# Editing a nanobody against Paenibacillus cytochrome c

The starting design is a nanobody (VHH) of 121 residues, modelled against a cytochrome c from Paenibacillus, whose sequence here may represent a single domain. All structures and binding effects that follow are inferred by computation, and none has been observed experimentally.

Target sequence: MTGIVLIIAAVLTGCGSSTPLDGPEDVMRIYRTSCLSCHGTELQGRVGEQTNLQQVGNRLSEEDIRTRIEQGGDIMPDFKSKLKPEEIEALAAWLADKH

Starting design: QVQLQESGGGLVQPGGSLRLSCAASGRTDNVLALSWFRQAPGKEREFVATADVYIDFKFYADSVQGRFTVSRDNAKNTVYLQMNSLKPEDTAVYYCAIIREEEGGEAEEYWGQGTQVTVSS

The two are predicted to dock like this:
């Protein structure tokens, strides 16, 4: 009886293949090694609300995201010298689909 | 499969210093990130500091910038938080966290049990 209650609670939090890190593996490797420390294992943000990427495609265009990755911002480092242009473009395309 | 144990907390006067340690054991390879969070009584856990292992980048919450320093001793599998110029507002339980890349490419976050820091005259 008690095990059934625990299972019911877990099911209410989600199921299936809805993992936030659902992009191409080469893009996901870059995310894990370069972005995850601040943006989190589920795009949820670890440094505050401004680092949440779960719906970033609703507020920024793909070009805006690309520019942010390339040039950085107030608290975010720039990546133009650390990542190839095509890697930055692939990250931006993947993130732009996050609604 | 990773255990984290914080130590070095205690009672200190305002303006004082403490160095927290976080000893990691078990599977300590493939670490992606090293972080400190804290939780004061009745408040939500808040970010303190993080270090990205791959790009060697460190970032601090505004409230601790310039006073706290995160560092790592790879040989000892230990993460440190040097806390200087402590204020009563720094009173909290401090938690160490790591994110490790697991087999299969998933990333998992592991947490310690916490160490109490009390800043009081």
């Amino acid at each position: 009886m008690t095990g059934i209650v625990l299972i019911i609670a877990a099911v209410l939090t989600g199921c299936g293949s809805s993992t936030p890190l659902d992009g191409p593996e080469d893009v996901m490797r870059i995310y894990r090694t370069s972005c995850l420390s601040c943006h989190g294992t589920e795009l949820q943000g670890r440094v505050g609300e401004q680092t949440n990427l779960q719906q970033v495609g609703n507020r920024l265009s793909e070009e805006d995201i690309r520019t942010r990755i390339e040039q950085g911002g107030d608290i975010m480092p720039d990546f133009k010298s650390k990542l190839k242009p095509e890697e930055i473009e692939a990250l931006a395309a993947w993130l732009a689909d996050k609604h | 499969q990773v255990q984290l144990q914080e130590s070095g907390g205690g009672l200190v006067q305002p303006g004082g210093s403490l160095r927290l340690s976080c000893a990691a054991s078990g599977r300590t390879d493939n670490v992606l990130a090293l972080s400190w969070f804290r939780q004061a009584p009745g408040k939500e856990r808040e970010f303190v500091a993080t270090a990205d292992v791959y790009i060697d980048f460190k970032f601090y919450a505004d409230s601790v910038q310039g006073r706290f320093t995160v560092s790592r001793d790879n040989a000892k599998n230990t993460v440190y938080l040097q806390m200087n110029s402590l204020k009563p507002e720094d009173t909290a339980v401090y938690y160490c966290a790591i994110i490790r890349e697991e087999e299969g490419g998933e990333a998992e976050e592991y947490w310690g049990q916490g160490t109490q820091v009390t800043v009081s005259s």

Numbering runs sequentially along each chain and follows no antibody scheme. Every edit is in the binder, and target residues are always identified as such.

The nanobody sits across a helical stretch of the target and the loops beside it. In CDR1, L32 lies against target R32 and A33 against target S37. In CDR2, D52 hydrogen-bonds to target S37 and Y54 touches target T33. I55 meets target S34 and F79, F57 meets target P77, and F59 covers target V47 and I75.

Target R46 is surrounded by hydrogen bonds from S35 and T50, the framework rings F37 and F47, and a salt bridge from E109. In CDR3, I99 reaches target L36, T41 and R46, while E101 and the backbone of G105 hold target R32.

## Trial 1: D52N

D52N is predicted to be neutral. Asparagine keeps the aspartate's contact and hydrogen bond with target S37, and its amide, which can donate as well as accept, adds a bond to the backbone of target T33. That addition brings no clear gain, and the starting design remains the running best.

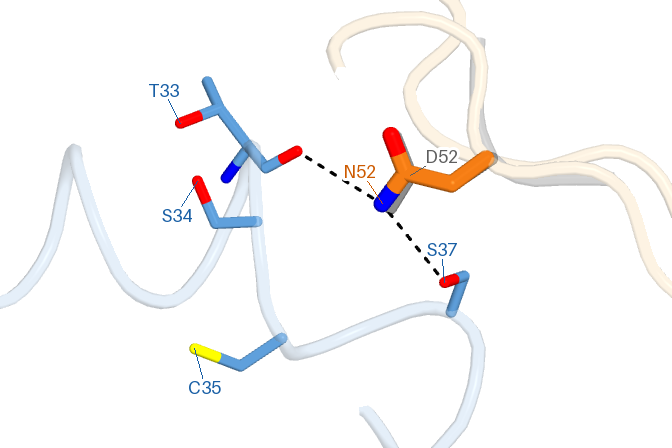
D52N beside target T33, S34 and S37, with the old side chain in gray, the new one in orange and target residues in blue. Dashes in these pictures mark polar contacts in a single prediction; the discussion ignores those that don't recur across predictions.

## Trial 2: D52L + I55W

The calculation strongly disfavors D52L + I55W. Leucine cannot make the hydrogen bond to target S37 and only grazes the helix. Tryptophan bonds to target S34 and reaches target K82 and L83, but gives up target F79. Elsewhere, S35 loses its bond to target R46, and F59 trades target V47 and I75 for C38. Either the lost polar anchor or the bulky indole could be disturbing the fit.

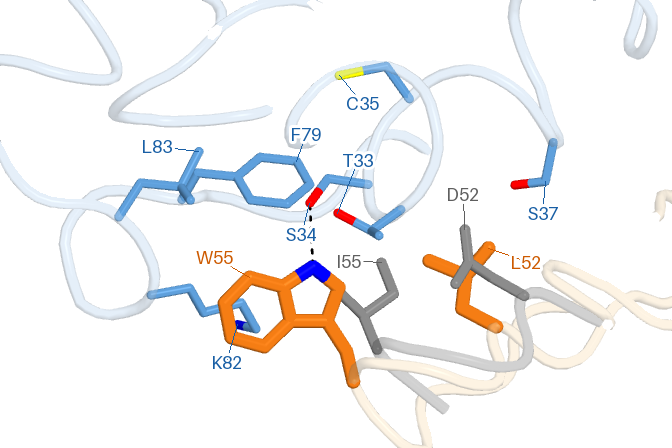
D52L + I55W with target S34, S37, F79, K82 and L83.

## Trial 3: T50D

T50D scores below the running best. The threonine's hydrogen bond to target R46 becomes a salt bridge, while F59 shifts from target I75 to C38. Since E109 already pairs with that arginine, another carboxylate may not repay the cost of stripping away its water.

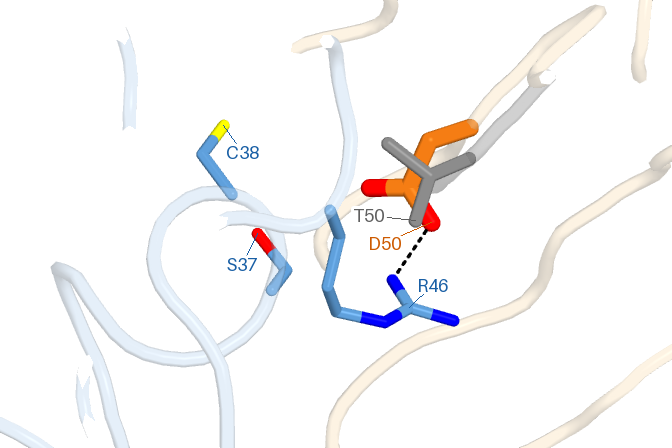
T50D with target S37, C38 and R46.

## Trial 4: Y54V + D56G + F57R

Y54V + D56G + F57R is predicted to impair binding severely, and the variant cannot be placed reliably on the target. The edits remove the rings that lay against target T33 and P77, whereas D56 had no stable contact. Losing that aromatic surface is a plausible cause, though the edits cannot be judged separately.

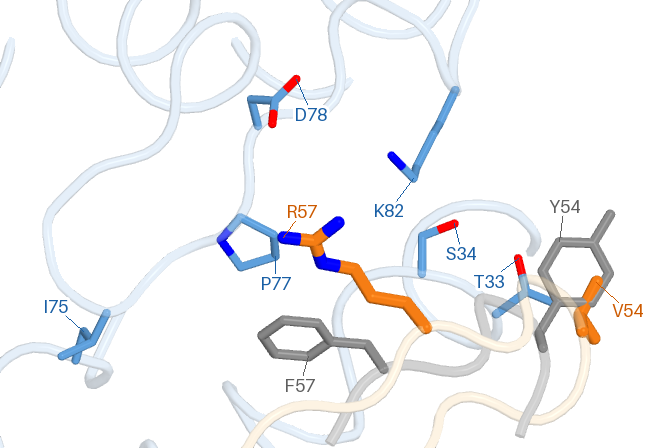
Y54V and F57R with target T33, S34, I75 and P77.

## Trial 5: F57S + G105R + A107S

F57S + G105R + A107S is predicted to be deleterious. Serine 57 leaves target P77, and S107 settles against target T41. Arginine 105 forms a salt bridge to target E25 in place of the glycine's backbone bond to target R32. The binder shifts: F59 moves from target V47 to P77, L32 loses target R32, and I55 loses target F79. The new contacts apparently fail to make up for the old.

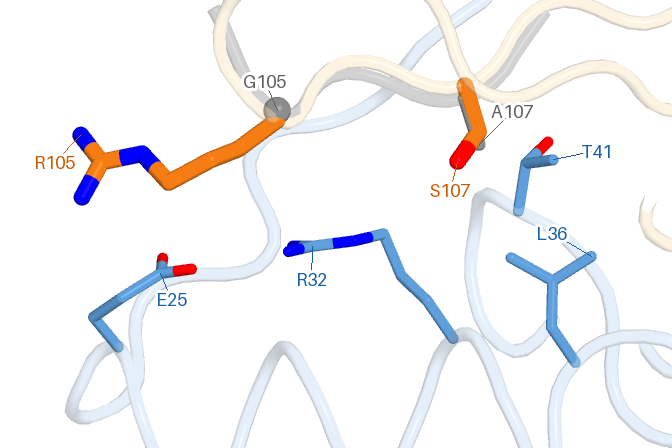
G105R and A107S with target E25, R32, L36 and T41.

## Trial 6: D52N + I55L + D56G

D52N + I55L + D56G is predicted to improve binding, and all three edits pass into the running best. N52 again bonds to target S37 and the backbone of target T33. L55 keeps target S34 but loses F79, G56 makes no lasting contact, and F57 slips off target P77.

These contacts do not explain the gain. D52N alone was neutral, which points to the other edits or to the combination. Glycine may let the CDR2 turn relax, but no variant isolates that effect.

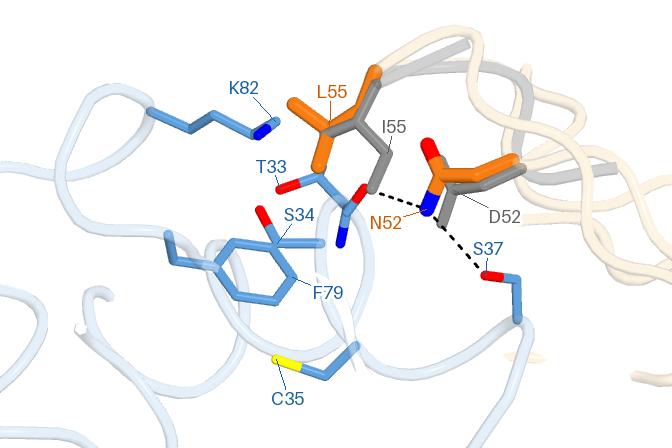
D52N and I55L with target T33, S34, S37 and F79.

## Trial 7: L32Q

The calculation disfavors L32Q. Leucine rests against target R32, whereas glutamine only brushes target R32 and T33. An arginine has a long hydrocarbon stem, which probably suits a nonpolar neighbour better than an amide that finds no hydrogen bond.

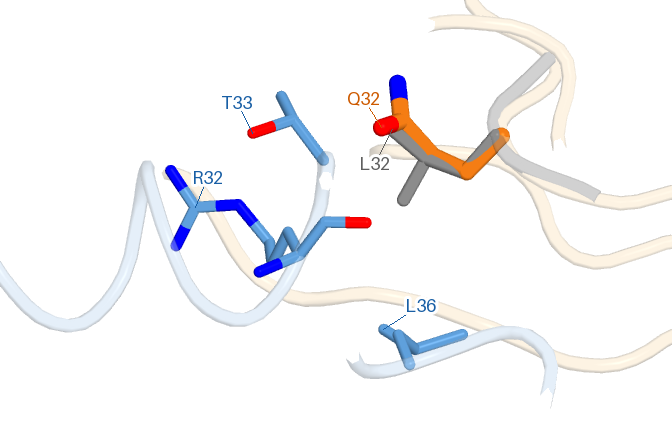
L32Q with target R32, T33 and L36.

## Trial 8: I99R

I99R is predicted to be very harmful, leaving no dependable model of the complex. Isoleucine fills the space between target L36, T41 and R46. Arginine would put a longer, positively charged side chain next to target R46, so both crowding and repulsion are likely.

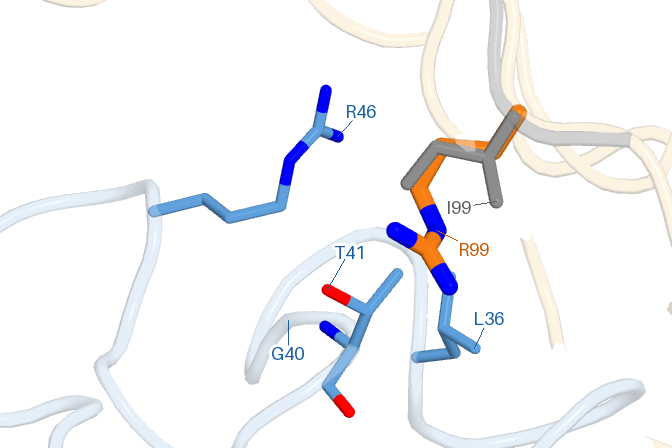
I99R, with the variant laid onto the earlier design's pose, beside target L36, T41 and R46.

## Trial 9: F59H

F59H scores level with the running best and is not kept. Histidine covers target V47 and I75 as phenylalanine does, and F57 regains target P77. The site seems able to accept a smaller, more polar ring.

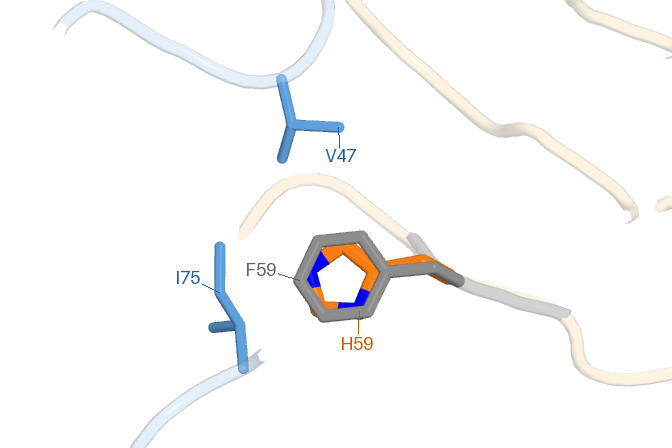
F59H with target V47 and I75.

## Trial 10: L55E + I99T

L55E + I99T scores far below the running best. Glutamate stays against target S34 and adds a hydrogen bond to it, and F59 picks up target C38. Threonine 99, however, holds only target L36, losing T41 and R46. An underfilled space at 99 is a reasonable explanation, although the new charge at 55 may contribute.

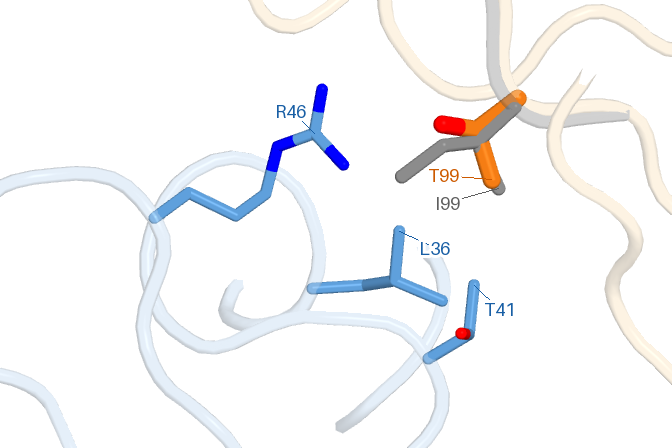
I99T, with the old binder laid onto the new pose, beside target L36, T41 and R46.

## Trial 11: G105Y

G105Y is predicted to be harmless but no help, so glycine stays. The backbone bond to target R32 survives, and the ring adds contact with target E25. There is evidently room for a large side chain in the model, but little reward for extending toward that glutamate.

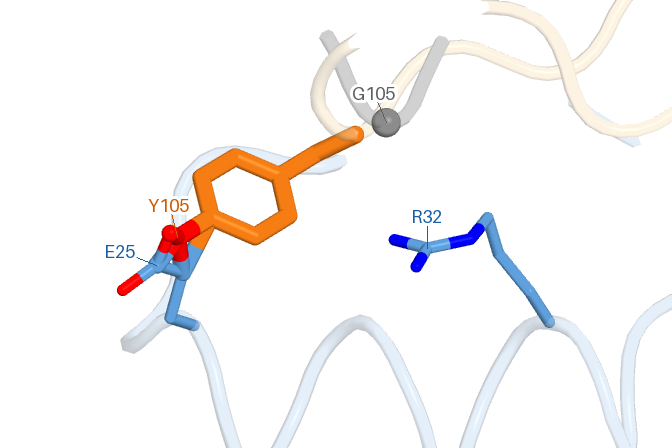
G105Y with target E25 and R32.

## Trial 12: N52K + L55R

N52K + L55R is heavily disfavored by the calculation, and no clear binding mode emerges. Lysine is probably too long to reproduce the asparagine's bonds to target T33 and S37. Arginine replaces the leucine on target S34 and would bring positive charge near target K82. Either change could be responsible.

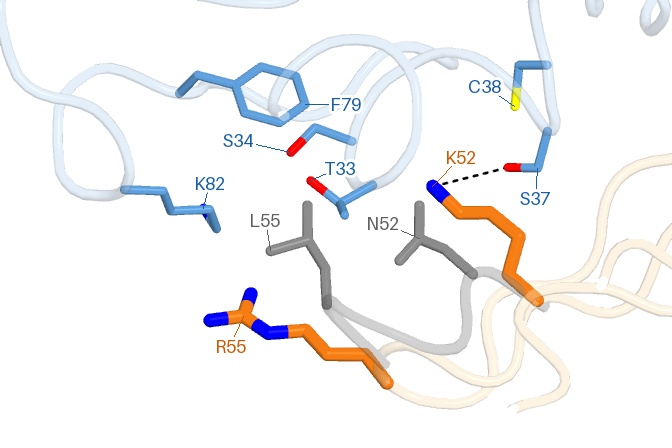
N52K + L55R with target T33, S34, S37 and K82.

## Trial 13: L32E + S35R + F59L

L32E + S35R + F59L is predicted to be strongly deleterious, and its placement is uncertain. The edits replace the leucine on target R32, the serine bonded to target R46 and the ring over target V47 and I75. S35R is chemically suspect because it would set one arginine against another, but its share of the loss is unknown.

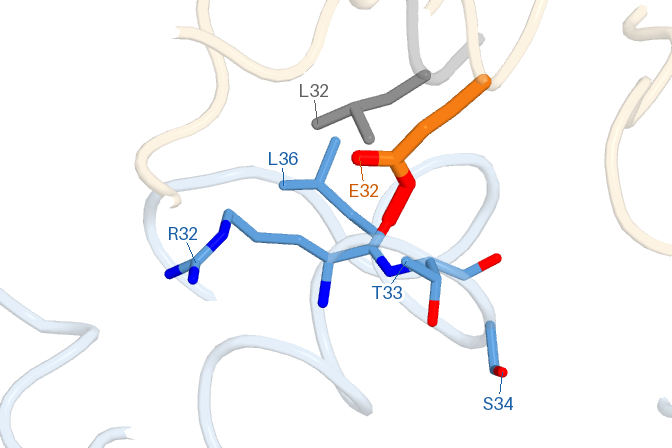
L32E with target R32, T33 and L36.

## Trial 14: A33Y

A33Y is predicted to impair binding sharply, with no trustworthy pose remaining. The alanine's methyl group sits directly against target S37. A tyrosine ring probably cannot fit there without pushing the binder off the helix.

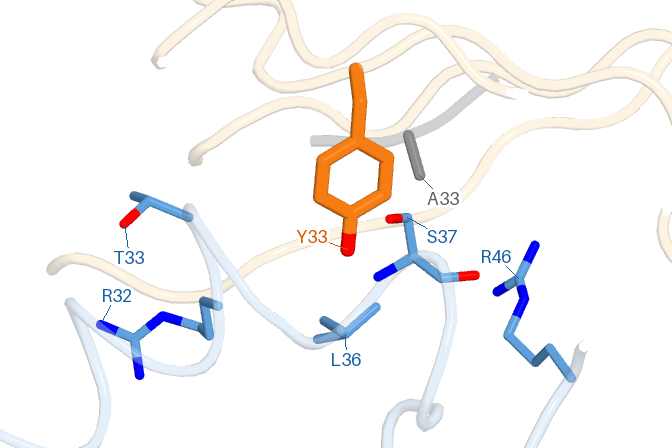
A33Y with target T33, L36, S37 and R46.

## Trial 15: N52D + L55T

N52D + L55T scores well below the running best, a large drop. Aspartate keeps the bond to target S37 but loses the one to the backbone of target T33. Threonine barely reaches target T33 and S34. Because aspartate and asparagine were about equal in trial 1, the shorter, more polar residue at 55 is the likelier cause, though the background has since changed.

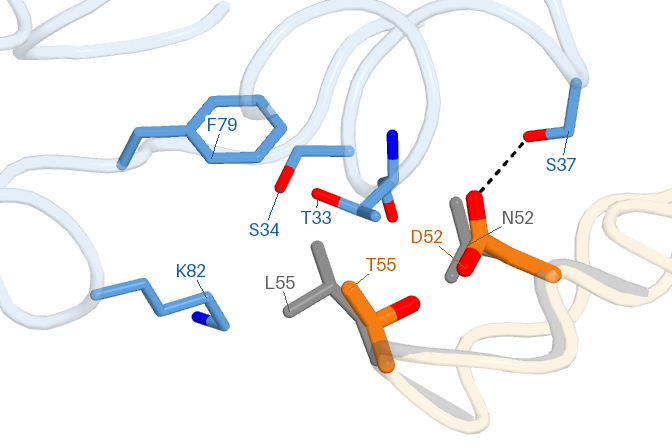
N52D + L55T with target T33, S34, S37 and F79.

## Trial 16: T50V + L55F

T50V + L55F is predicted to be beneficial, and both edits enter the running best. Before the edit, T50 only skims target S37, C38 and R46, so its hydroxyl has little to do. The similarly shaped valine fits against target S37. Phenylalanine 55 keeps target S34 and extends to F79 and K82, while F57 returns to target P77. Fuller nonpolar packing probably explains the gain, but neither edit can claim it alone.

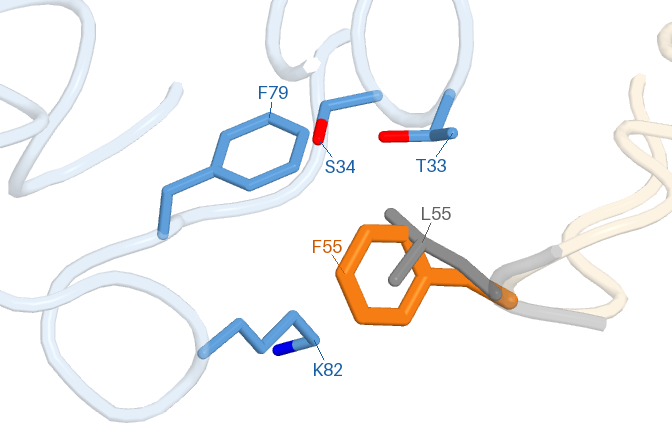
L55F with target T33, S34, F79 and K82.

## Trial 17: F59I

The calculation favors F59I, which becomes the running best. In the preceding design, the ring touches target C38, I75 and P77, whereas isoleucine keeps only I75. The loss of contacts does not account for the improvement, though a compact, branched side chain may sit more comfortably here.

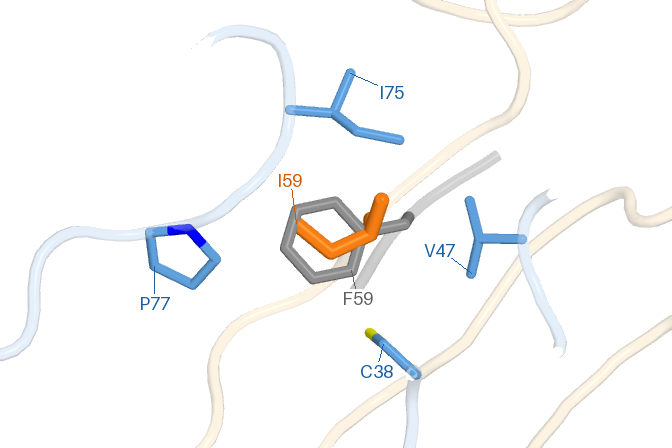
F59I with target C38, V47, I75 and P77.

## Trial 18: L32N + A33L + Y54L

L32N + A33L + Y54L is predicted to be highly harmful, and the complex cannot be modelled with confidence. The edits put an amide against target R32, enlarge the residue facing target S37 and remove the ring from target T33. The first two resemble the disfavored L32Q and A33Y, so the result says little about Y54L itself.

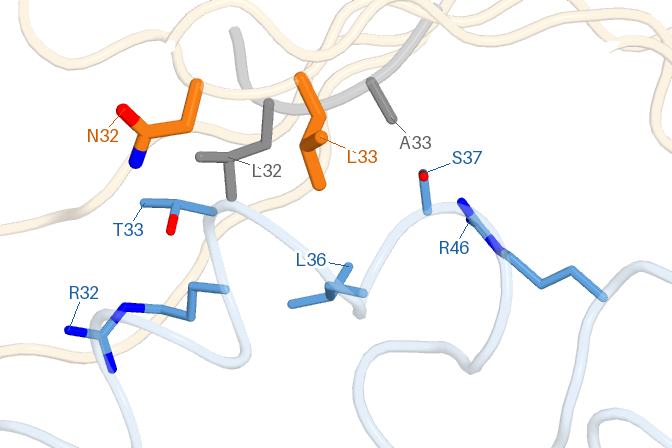
L32N and A33L with target R32, T33, L36 and S37.

## Trial 19: S35E + I59M

S35E + I59M falls far below the running best in the calculation. Glutamate turns the hydrogen bond with target R46 into a salt bridge, methionine adds target V47 to I75, and N52 gains packing against target S37. The contacts alone do not explain the drop. As with T50D, burying another acid near target R46 may be costly, although methionine's part cannot be separated.

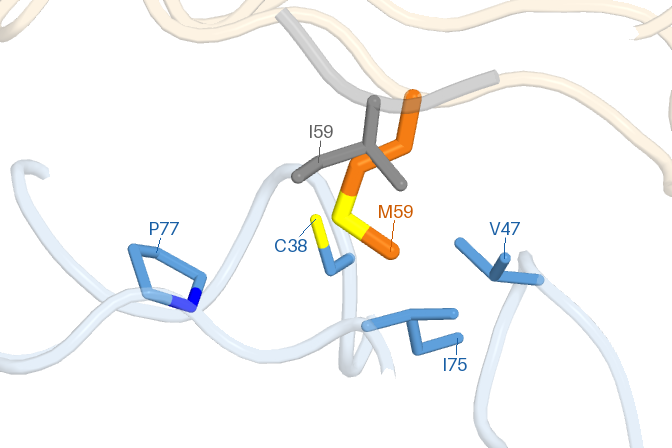
I59M with target C38, V47, I75 and P77.

## The best design

The overall best is the design from trial 17, which carries T50V + D52N + I55F + D56G + F59I relative to the start, all in CDR2. It is predicted to bind far better than the starting design, and its interface is modelled with confidence.

Final design: QVQLQESGGGLVQPGGSLRLSCAASGRTDNVLALSWFRQAPGKEREFVAVANVYFGFKIYADSVQGRFTVSRDNAKNTVYLQMNSLKPEDTAVYYCAIIREEEGGEAEEYWGQGTQVTVSS

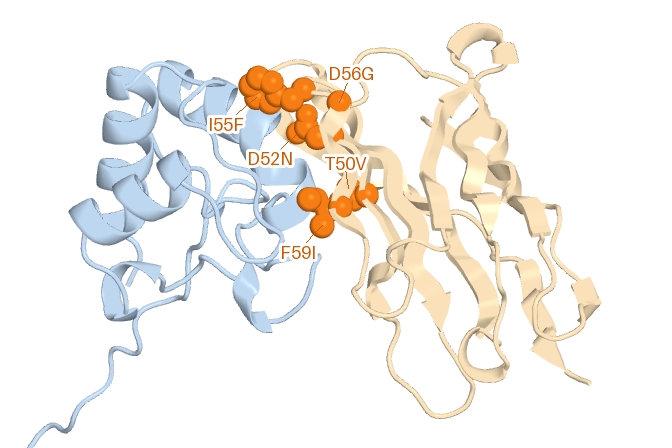
The whole final complex, with the target in pale blue, the binder in pale orange and the side chains that differ from the start as orange spheres.

## What the predictions favor on this target

Along the target helix, the predictions favor a close fit: nonpolar L32 against target R32, small A33 against target S37, and a short polar residue at 52 that bonds to that serine. E101 and the backbone at 105 also hold target R32, and Y54 covers target T33, though it is never edited alone.

Around target R46, the favored arrangement is S35 as a small hydrogen-bond partner, F37 and I99 for packing, and E109 for the salt bridge. Variants that add an acid at 35 or 50, put arginine at 35 or 99, or shrink I99 all score lower, although only T50D and I99R are tested singly.

The rest of the favored surface is largely nonpolar. V50 meets target S37, F55 spans target S34, F79 and K82, F57 lies over target P77 and F79, I59 meets target I75, and framework F47 covers target V47. G56 accompanies these without a steady contact of its own.

The predictions argue against bulk at 33 and polar replacements at 32, and, on the weaker evidence of combined edits, against leucine or lysine at 52 and charged or short polar residues at 55. Every variant that gains a salt bridge scores lower, so the calculations point toward shape fit and well-placed neutral hydrogen bonds ahead of added charge.